Scientist: The target is a tRNA-uridine aminocarboxypropyltransferase from Planctomycetaceae, possibly just one domain of it: MSVSHPPTIIVVHPKERKSKCTVQSLRTREDFVFWKFPRKEPDKLTNYVRLGMGGPQISSADAESGLLVLDGTWRLAEKMEPAFEELPVRSLPAWETAYPRVSKQFDDPDSGLATIEAIFIAYQLMGYETEGLLEGYYWADEFLEKNRDQLS

The starting antibody Fv is: VH: QVQLVQSGAEVKKPGASVKVSCKASGYTFTNYAISWVRQAPGQGIEWMGWIDTNSGRTNYAQKVQGRVTMTTDRSTSTAYMDLRSLRSDDTAVYYCARHKLLPFNENYIVAIMNVWGQGTTVTVSS VL: DVVMTQSPLSLPVTLGQPASISCRSSQSLELGEDDSFLNWFQQRPGQSPRRLIYKGSFRDSGVPDRFSGSGSGTDFTLKISRVEAEDVGFYYCMQLLQSPPTFGGGTKVEIK

The predicted pose of the binder on its target:
């Protein structure tokens, strides 16, 4: 078994609907920390990377870093980004979402990953243990099936 | 089943040393750290330190710094706490406890302290 | 060091009645607004401590649902909805966010 990594931080916007949040089951895990935005940082994070667009792809080179994830719609996540701009950004490869989205004509990408899917991909690529991670995710089987070639 | 089994009771004179063992079973020893705490008669619980069973790194409470050494033997899945220069106020029940360390930054950790040994009574009397 | 203060120190209760134990920390134990790094332990007479509650409010495996934890920031409460004879003993809060870990002074629960 590998040595423990830092806890994964999930930053939640107070307007995010809990019924739409795919990570609620992770709250019972001791290796996850939920931050409600906005919050005052007790100390500067120095060993964390943030999932986002425009950075290098996340990989096993990040295995000793903690992971910070912004949980919310694209608009809500964008409002939170300035508070974490000092963190290195890491991107995800193009995996397919299984999360159904109600038809949208506006800013939410209809093909974007659910938060739990994004965490699973990040853990896979960082070499973190993924056992039990998808247990509370209704679309887990479809997600794994759609991406089976990536899981090889 | 996950278990921590400690060595038996000890009676010591002031100035002596005591070495308490804590044998782990039912889990992968190197996946968790071991903390040592103590409880003096009629008093609350005081943390003494912890050891990372994988690296051997230790962190000692300031009150016992310089008098305590914590070690492990990975081949036997056993942790040890050696307390030297004993004084009468070291009379206590000493517990080992398994915990997982999730380092956060230099000032913060997340510790998961969920399995405890049965305790070892150490009595220091002249 | 973070100072943990429990009250009451002694709590005589009638069987079947609720019990409530308070714990206050000298510093916030929130790393996240929904996560409080405070544990509650039970120590039955002659036994080692047993974890009941972690993260302020989650029951550990095998802990009866009559135990519940609540609170945030610096103020925390352990409740026993209906005290049973087996609940006699000492209860400790413990913070696990800042080194060194520190414990409350304990609360003795006894049947009157």
């Amino acid at each position: 078994m590998s040595v423990s990594h830092p806890p994964t931080i999930i930053v939640v916007h107070p307007k995010e609907r809990k019924s739409k949040c795919t990570v609620q089951s992770l709250r019972t895990r001791e290796d996850f920390v939920f931050w409600k935005f906005p919050r005052k940082e007790p100390d500067k994070l120095t060993n964390y990377v943030r999932l986002g667009m425009g950075g290098p792809q996340i990989s096993s080179a990040d295995a000793e870093s903690g992971l910070l994830v912004l949980d919310g719609t694209w608009r809500l996540a964008e409002k939170m980004e300035p508070a974490f701009e000092e963190l290195p950004v890491r991107s995800l490869p193009a995996w397919e979402t299984a999360y159904p989205r109600v038809s949208k004509q506006f800013d939410d990408p209809d093909s974007g990953l659910a938060t739990i899917e994004a965490i699973f991909i990040a853990y896979q690529l960082m070499g973190y243990e993924t056992e039990g991670l998808l247990e509370g995710y209704y679309w887990a089987d479809e997600f794994l099936e759609k991406n089976r070639d990536q899981l090889s | 089943q996950v278990q921590l089994v400690q060595s038996g009771a000890e009676v010591k004179k002031p100035g002596a040393s005591v070495k308490v063992s804590c044998k782990a079973s039912g889990y992968t020893f190197t996946n968790y750290a071991i903390s040592w705490v103590r409880q003096a008669p009629g008093q609350g619980i005081e943390w003494m330190g912890w050891i990372d069973t994988n690296s051997g790194r230790t962190n000692y409470a300031q009150k016992v710094q310089g008098r305590v050494t914590m070690t492990t033997d990975r081949s036997t899945s056993t942790a040890y706490m050696d307390l030297r220069s004993l004084r009468s106020d070291d009379t206590a029940v000493y517990y080992c406890a398994r915990h997982k360390l999730l380092p956060f930054n230099e000032n913060y950790i997340v510790a998961i302290m969920n399995v405890w040994g049965q305790g070892t009574t150490v009595t220091v009397s002249s | 060091d973070v100072v943990m203060t429990q009250s009451p120190l002694s709590l005589p209760v009638t069987l079947g009645q609720p019990a409530s134990i308070s714990c206050r920390s000298s510093q916030s134990l929130e790393l996240g607004e929904d996560d409080s790094f405070l544990n509650w332990f039970q120590q039955r007479p002659g036994q080692s401590p047993r974890r009941l509650i972690y993260k302020g409010s989650f029951r550990d495996s095998g802990v009866p649902d009559r135990f519940s934890g609540s609170g945030s920031g610096t103020d925390f409460t352990l409740k026993i909805s209906r005290v049973e004879a087996e609940d006699v003993g000492f209860y400790y809060c413990m913070q696990l966010l800042q080194s060194p870990p520190t414990f409350g002074g304990g609360t003795k629960v006894e049947i009157k």

Where do they meet?

Colleague: The site spans the target's N-terminal tail, the helix, loop and strand from Arg27 to Lys36, and a patch around Leu45 and Tyr48. Antibody residues carry H: or L: for heavy or light chain, target residues have no prefix, and numbering is sequential along each chain. All structures and binding outcomes here are predictions from modeled interfaces, not measurements. Each design is compared with the reference, the best one so far.

Scientist: What happens with H:P103M in CDR-H3 and L:G32L in CDR-L1?

Colleague: Predicted affinity probably decreases, so the reference stays. H:Met103 only grazes the tail, as the proline does. L:Leu32 adds contact with Ile9, Val33 and Trp35, but the neighboring backbone hydrogen bonds, L:Leu31 to Trp35 and L:Glu33 to Phe34, disappear. Glycine may permit a loop shape that leucine cannot.

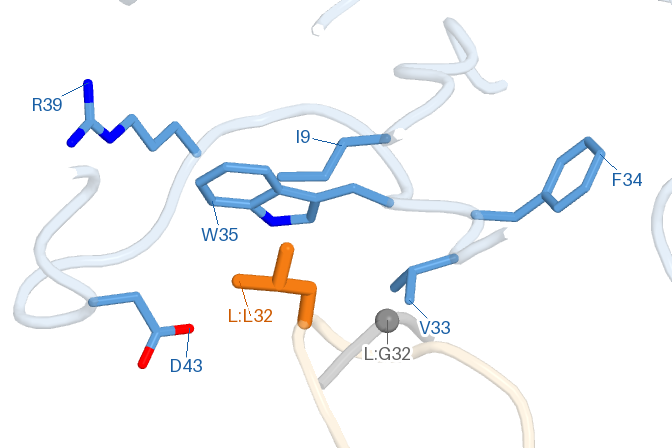
L:G32L near target Ile9, Val33 and Trp35, with the old side chain gray, the new one orange and target residues blue. The close-ups each come from a single predicted structure, whose polar contacts are dashed; the description keeps to bonds found in a majority of the models.

Scientist: And H:P103F with H:F104V, both in CDR-H3?

Colleague: That scores far below the reference. H:Phe104 lies against Pro7, Ile9, Leu45 and Tyr48, whereas valine reaches only Pro7. H:Phe103 makes just glancing contacts, so the likely cost is a hydrophobic patch left uncovered.

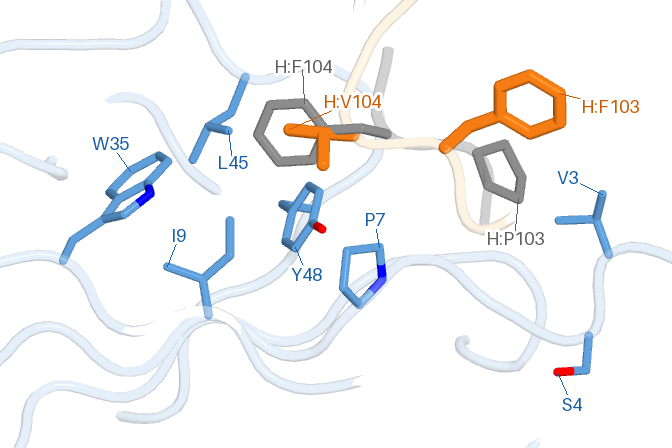
H:F104V and H:P103F with target Pro7, Ile9, Leu45 and Tyr48.

Scientist: How about H:P103Y with L:E33K?

Colleague: Computed binding goes down sharply, and the complex cannot be placed reliably. In the reference, H:Pro103 skims the tail and L:Glu33 rests against Lys36. A lysine there could repel Lys36, or losing proline could loosen CDR-H3, but both are conjecture.

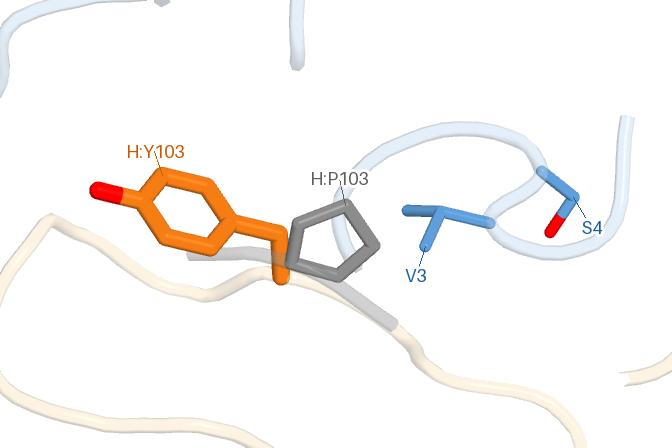
H:P103Y beside target Val3 and Ser4.

Scientist: What about H:N31Y in CDR-H1 with L:G32W?

Colleague: It underperforms in silico. H:Tyr31, like the asparagine, hardly meets the tail. L:Trp32 spreads over Ile9, Val33, Trp35, Glu41 and Leu45 and gains a backbone hydrogen bond with Lys36. Yet the flanking bonds to Phe34 and Trp35 vanish again, suggesting that extra surface does not repay a disturbed backbone.

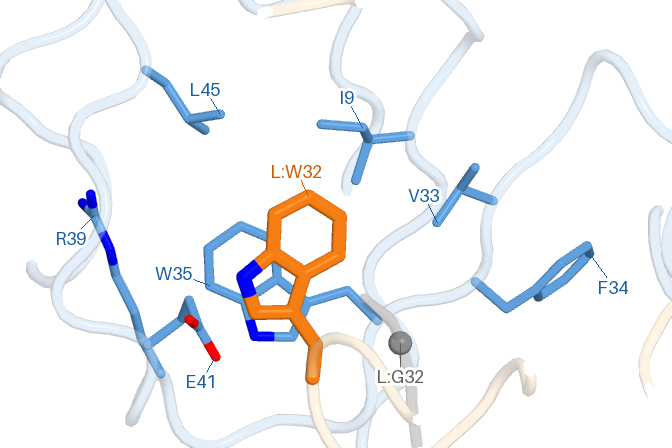
L:G32W among target Ile9, Val33, Trp35, Glu41 and Leu45.

Scientist: Suppose we take H:N107E in CDR-H3 and L:K55Y in CDR-L2.

Colleague: The design is far inferior by the score, with no dependable binding geometry. H:Asn107 only brushes Asp43, though glutamate might be repelled there. L:Lys55 hydrogen-bonds to the backbone of Arg27, Arg29 and Phe32. Its ammonium group suits that cluster of carbonyls in a way tyrosine is unlikely to match.

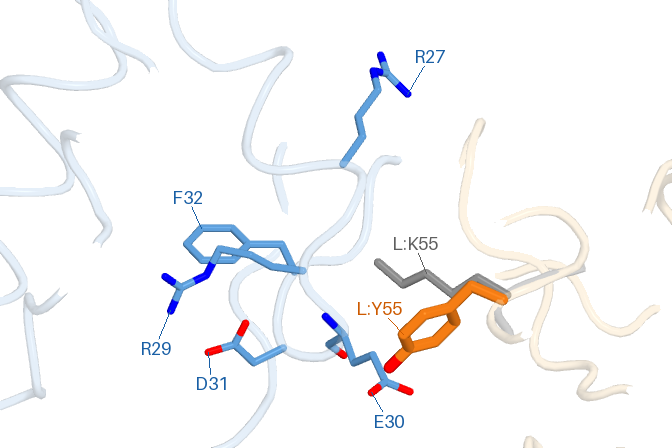
L:K55Y, overlaid on the reference pose, with target Arg27, Arg29, Glu30 and Phe32.

Scientist: What do H:F104P and the framework change L:Y54D do?

Colleague: Predicted affinity decreases steeply, and the docking is again uncertain. The changes remove the H:Phe104 ring from its hydrophobic patch and replace L:Tyr54, which bonds to the Thr28 backbone and leans on Glu30. Aspartate would put like charges together, so either change could be responsible.

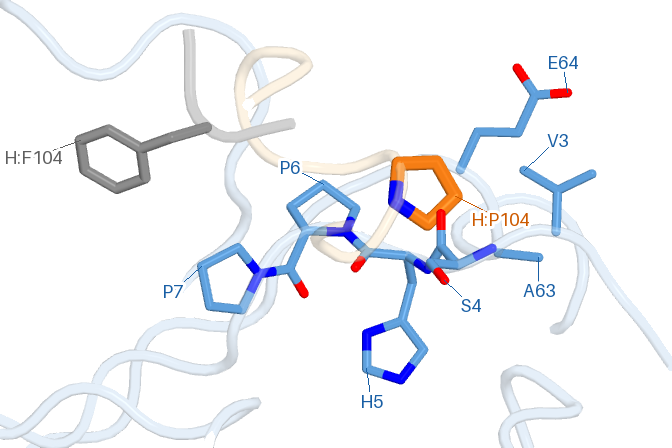
H:F104P, overlaid on the reference pose, with target Val3 through Pro7.

Scientist: And H:N31S together with L:D35S in CDR-L1?

Colleague: This outperforms the reference in silico, and both changes carry forward. H:Ser31 stays peripheral, near Ser2. L:Ser35 keeps the Val33 contact but gives up aspartate's hydrogen bond to the Phe34 backbone, while L:Glu33 trades Lys36 for a salt bridge with Arg27. Less crowded negative charge in this acidic loop may help, though neither change is seen alone.

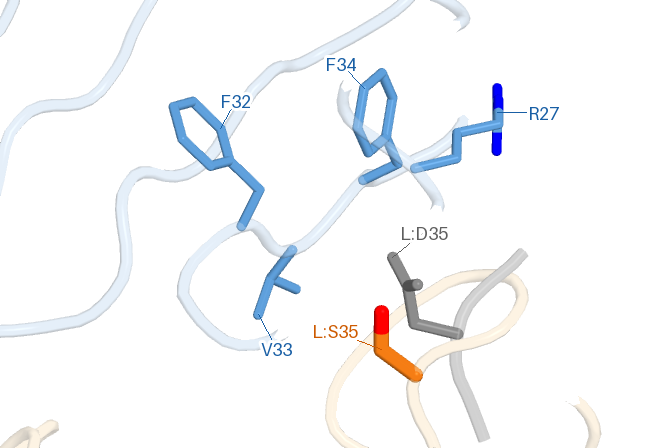
L:D35S with target Arg27, Phe32, Val33 and Phe34.

Scientist: How do L:F37K in CDR-L1 and L:F58H in CDR-L2 fare?

Colleague: Computed binding goes down. L:Phe37 covers Val33, but lysine just skirts Glu30, and L:Ser35 loses Val33 as well. L:His58 keeps the Thr28 contact and swaps packing against Arg27 for a hydrogen bond to its backbone. Exposing nonpolar Val33 is a plausible cost.

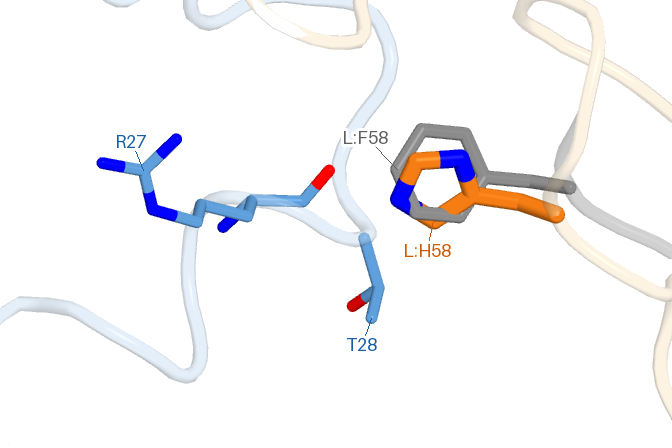
L:F58H beside target Arg27 and Thr28.

Scientist: What about L:L31Q with L:S35D, both in CDR-L1?

Colleague: The pair scores far below the reference. L:Gln31 hydrogen-bonds to Arg39 but loses leucine's Val33 packing and backbone bond to Trp35. L:Asp35 regains the Phe34 bond yet also leaves Val33, and H:Phe104 slips off Leu45. Polar contacts appear to be a poor exchange for this hydrophobic cover.

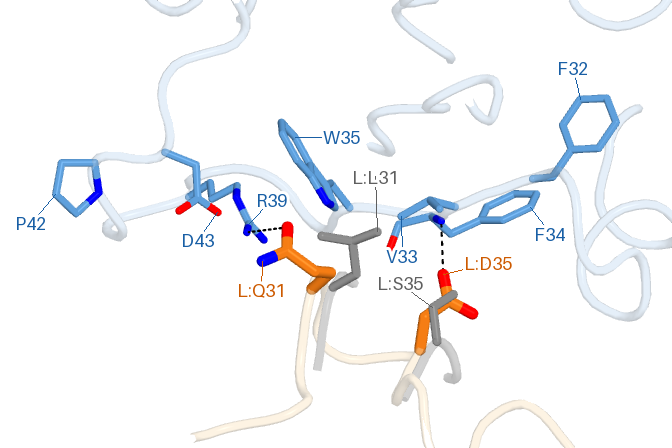
L:L31Q and L:S35D with target Val33, Phe34, Trp35 and Arg39.

Scientist: What comes of H:I112G in CDR-H3 with L:F37Y?

Colleague: Predicted affinity increases, making this the reference, with both changes kept. H:Ile112 simply rests against Glu30, whereas glycine hydrogen-bonds to it through its own backbone. L:Tyr37 still covers Val33 and adds a bond to the Glu30 backbone. H:Pro103 settles against His5 and Pro6, and H:Lys100 bonds to the Met1 backbone, although H:Phe104 loses Ile9. Removing bulk may let Glu30 fit more closely.

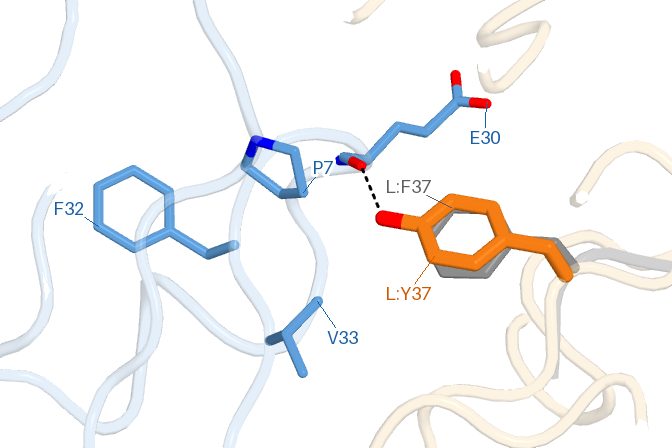
L:F37Y with target Glu30, Phe32 and Val33.

Scientist: And H:Y108F in CDR-H3 with L:G32Y?

Colleague: It is inferior by the score. H:Phe108 loses tyrosine's hold on Val3. L:Tyr32 lies against Val33 and Trp35, but the neighboring backbone bonds to Phe34 and Trp35 break, just as with leucine and tryptophan. That repetition suggests the loop depends on glycine.

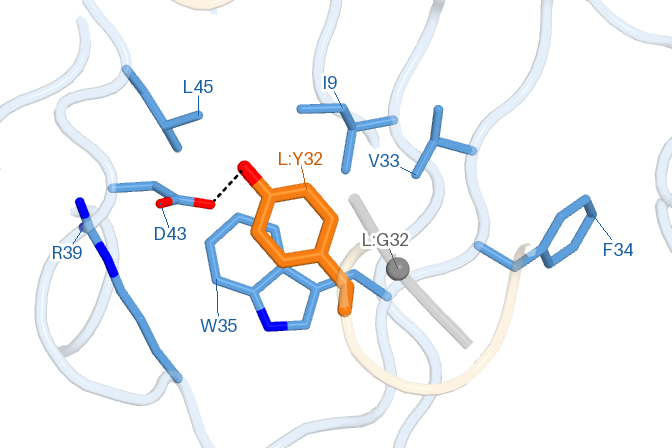
L:G32Y near target Val33, Phe34 and Trp35.

Scientist: What is the effect of L:L31M with L:D34G in CDR-L1?

Colleague: Computed binding is about unchanged, and the reference stands. L:Met31 preserves the Val33 packing and the backbone bond to Trp35, though not the one to Arg39. L:Gly34 forfeits the salt bridge with Arg27. Methionine seems an adequate hydrophobic substitute and the bridge dispensable, unless their effects cancel.

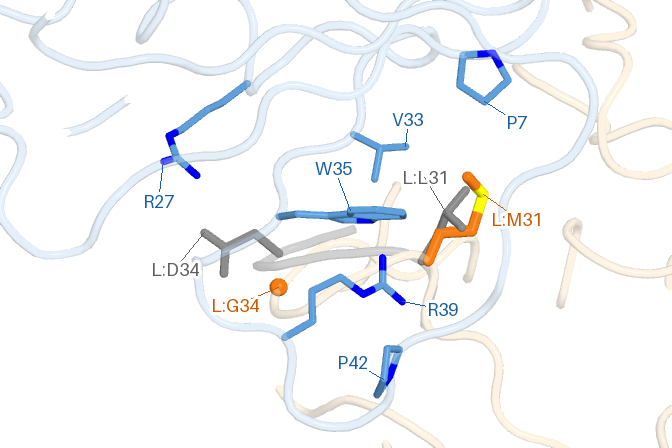
L:L31M and L:D34G with target Arg27, Val33, Trp35 and Arg39.

Scientist: How about H:D52Q in CDR-H2 with L:S35A?

Colleague: That design underperforms in silico. H:Asp52 hydrogen-bonds to Ser2, while the longer glutamine only grazes Ser4. The bonds from H:Thr30 and H:Thr53 to Ser2 go too, and H:Lys100 leaves Met1 for a salt bridge with Glu129. L:Ala35 has less contact with Val33 than serine does, so looser grips on both tail and strand may contribute.

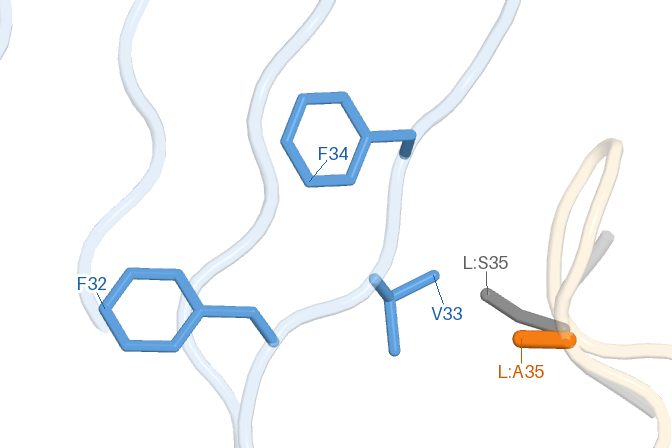
L:S35A beside target Phe32, Val33 and Phe34.

Scientist: And L:E33S with L:Y37F?

Colleague: It scores about level with the reference, which stays. L:Ser33 keeps the backbone pairing with Phe34 and adds a side-chain bond to that backbone, while losing Lys36. L:Phe37 retains Val33 without the Glu30 bond. The tyrosine hydroxyl may therefore matter little, or the serine may compensate.

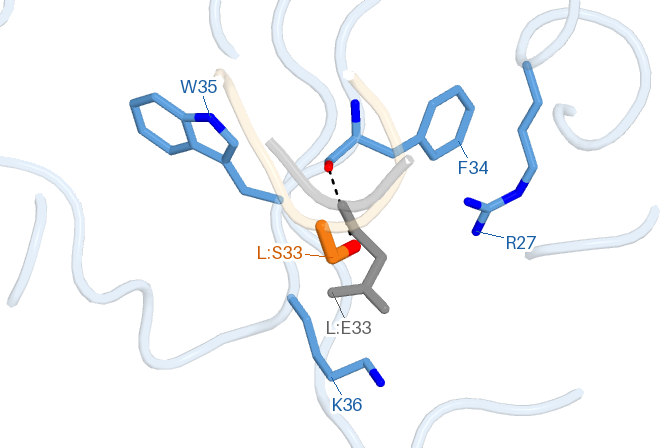
L:E33S with target Arg27, Phe34 and Lys36.

Scientist: What happens with H:L102N and H:G112L in CDR-H3?

Colleague: Predicted affinity decreases greatly. H:Leu102 sits against Pro7 and Asp31, but asparagine finds no lasting partner. H:Leu112 touches Glu30 without glycine's backbone bond. The whole binder shifts and loses its hold on Ser2 through H:Thr30, H:Asp52 and H:Thr53, perhaps because one change removes a nonpolar support while the other adds bulk.

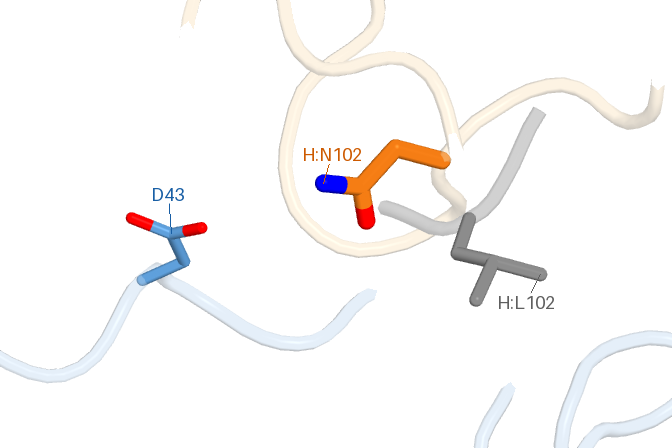
H:L102N near target Asp43, with the old binder overlaid on the new pose.

Scientist: And H:L101F with H:L102Y in the same loop?

Colleague: Computed binding goes down, so neither change is kept. H:Phe101 preserves leucine's Val3 contact and backbone pairing with Ser2 and Ser4. H:Tyr102 keeps Asp31 but exchanges Pro7 for Ser4. H:Ile109 also loses Pro7, H:Lys100 loses Met1 and L:Ser35 loses Val33. The larger rings may fit less snugly here.

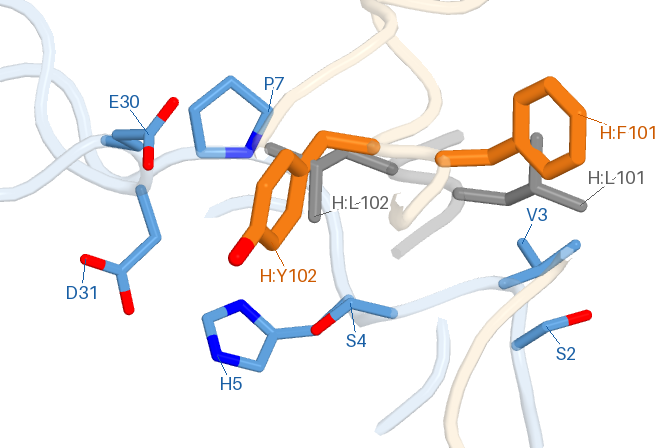
H:L102Y and H:L101F with target Ser2, Val3, Ser4, Pro7 and Asp31.

Scientist: Which design is best overall?

Colleague: The one combining H:N31S, H:I112G, L:D35S and L:F37Y. It scores far above the start, with a confidently predicted interface.

Its sequence is: VH: QVQLVQSGAEVKKPGASVKVSCKASGYTFTSYAISWVRQAPGQGIEWMGWIDTNSGRTNYAQKVQGRVTMTTDRSTSTAYMDLRSLRSDDTAVYYCARHKLLPFNENYIVAGMNVWGQGTTVTVSS VL: DVVMTQSPLSLPVTLGQPASISCRSSQSLELGEDSSYLNWFQQRPGQSPRRLIYKGSFRDSGVPDRFSGSGSGTDFTLKISRVEAEDVGFYYCMQLLQSPPTFGGGTKVEIK

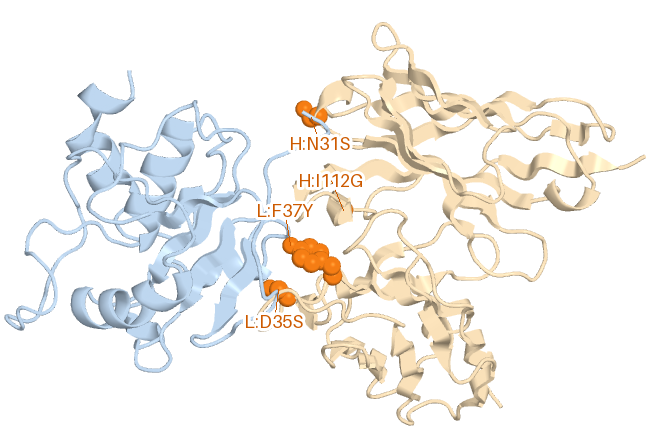
The final complex, with the target pale blue, the binder pale orange and side chains that differ from the start as orange spheres.

Scientist: So what does this target want from a binder?

Colleague: The changes come in pairs, so individual roles are inferred. Along the tail, the predictions favor backbone pairing through H:Leu101, a short hydrogen-bonding side chain at H:Asp52 for Ser2, and retaining H:Pro103 and H:Tyr108. The nonpolar surface from Pro7 to Leu45 and Tyr48 suits an aliphatic H:Leu102 and a large aromatic H:Phe104.

Around Glu30, they favor a small H:Gly112, L:Tyr54, and a positive L:Lys55 for the nearby backbone carbonyls. Val33 is best covered by leucine or methionine at L:31, tyrosine or phenylalanine at L:37, and serine at L:35. L:Gly32 appears to preserve the backbone bonds to Phe34 and Trp35, while the L:Asp34 salt bridge looks optional.

The predictions argue against bulk at L:32 or H:112, shrinking H:Phe104, polar replacements at L:31, L:37 or H:102, and like charges facing each other. Added contacts tend not to pay when they disturb the existing backbone hydrogen bonds.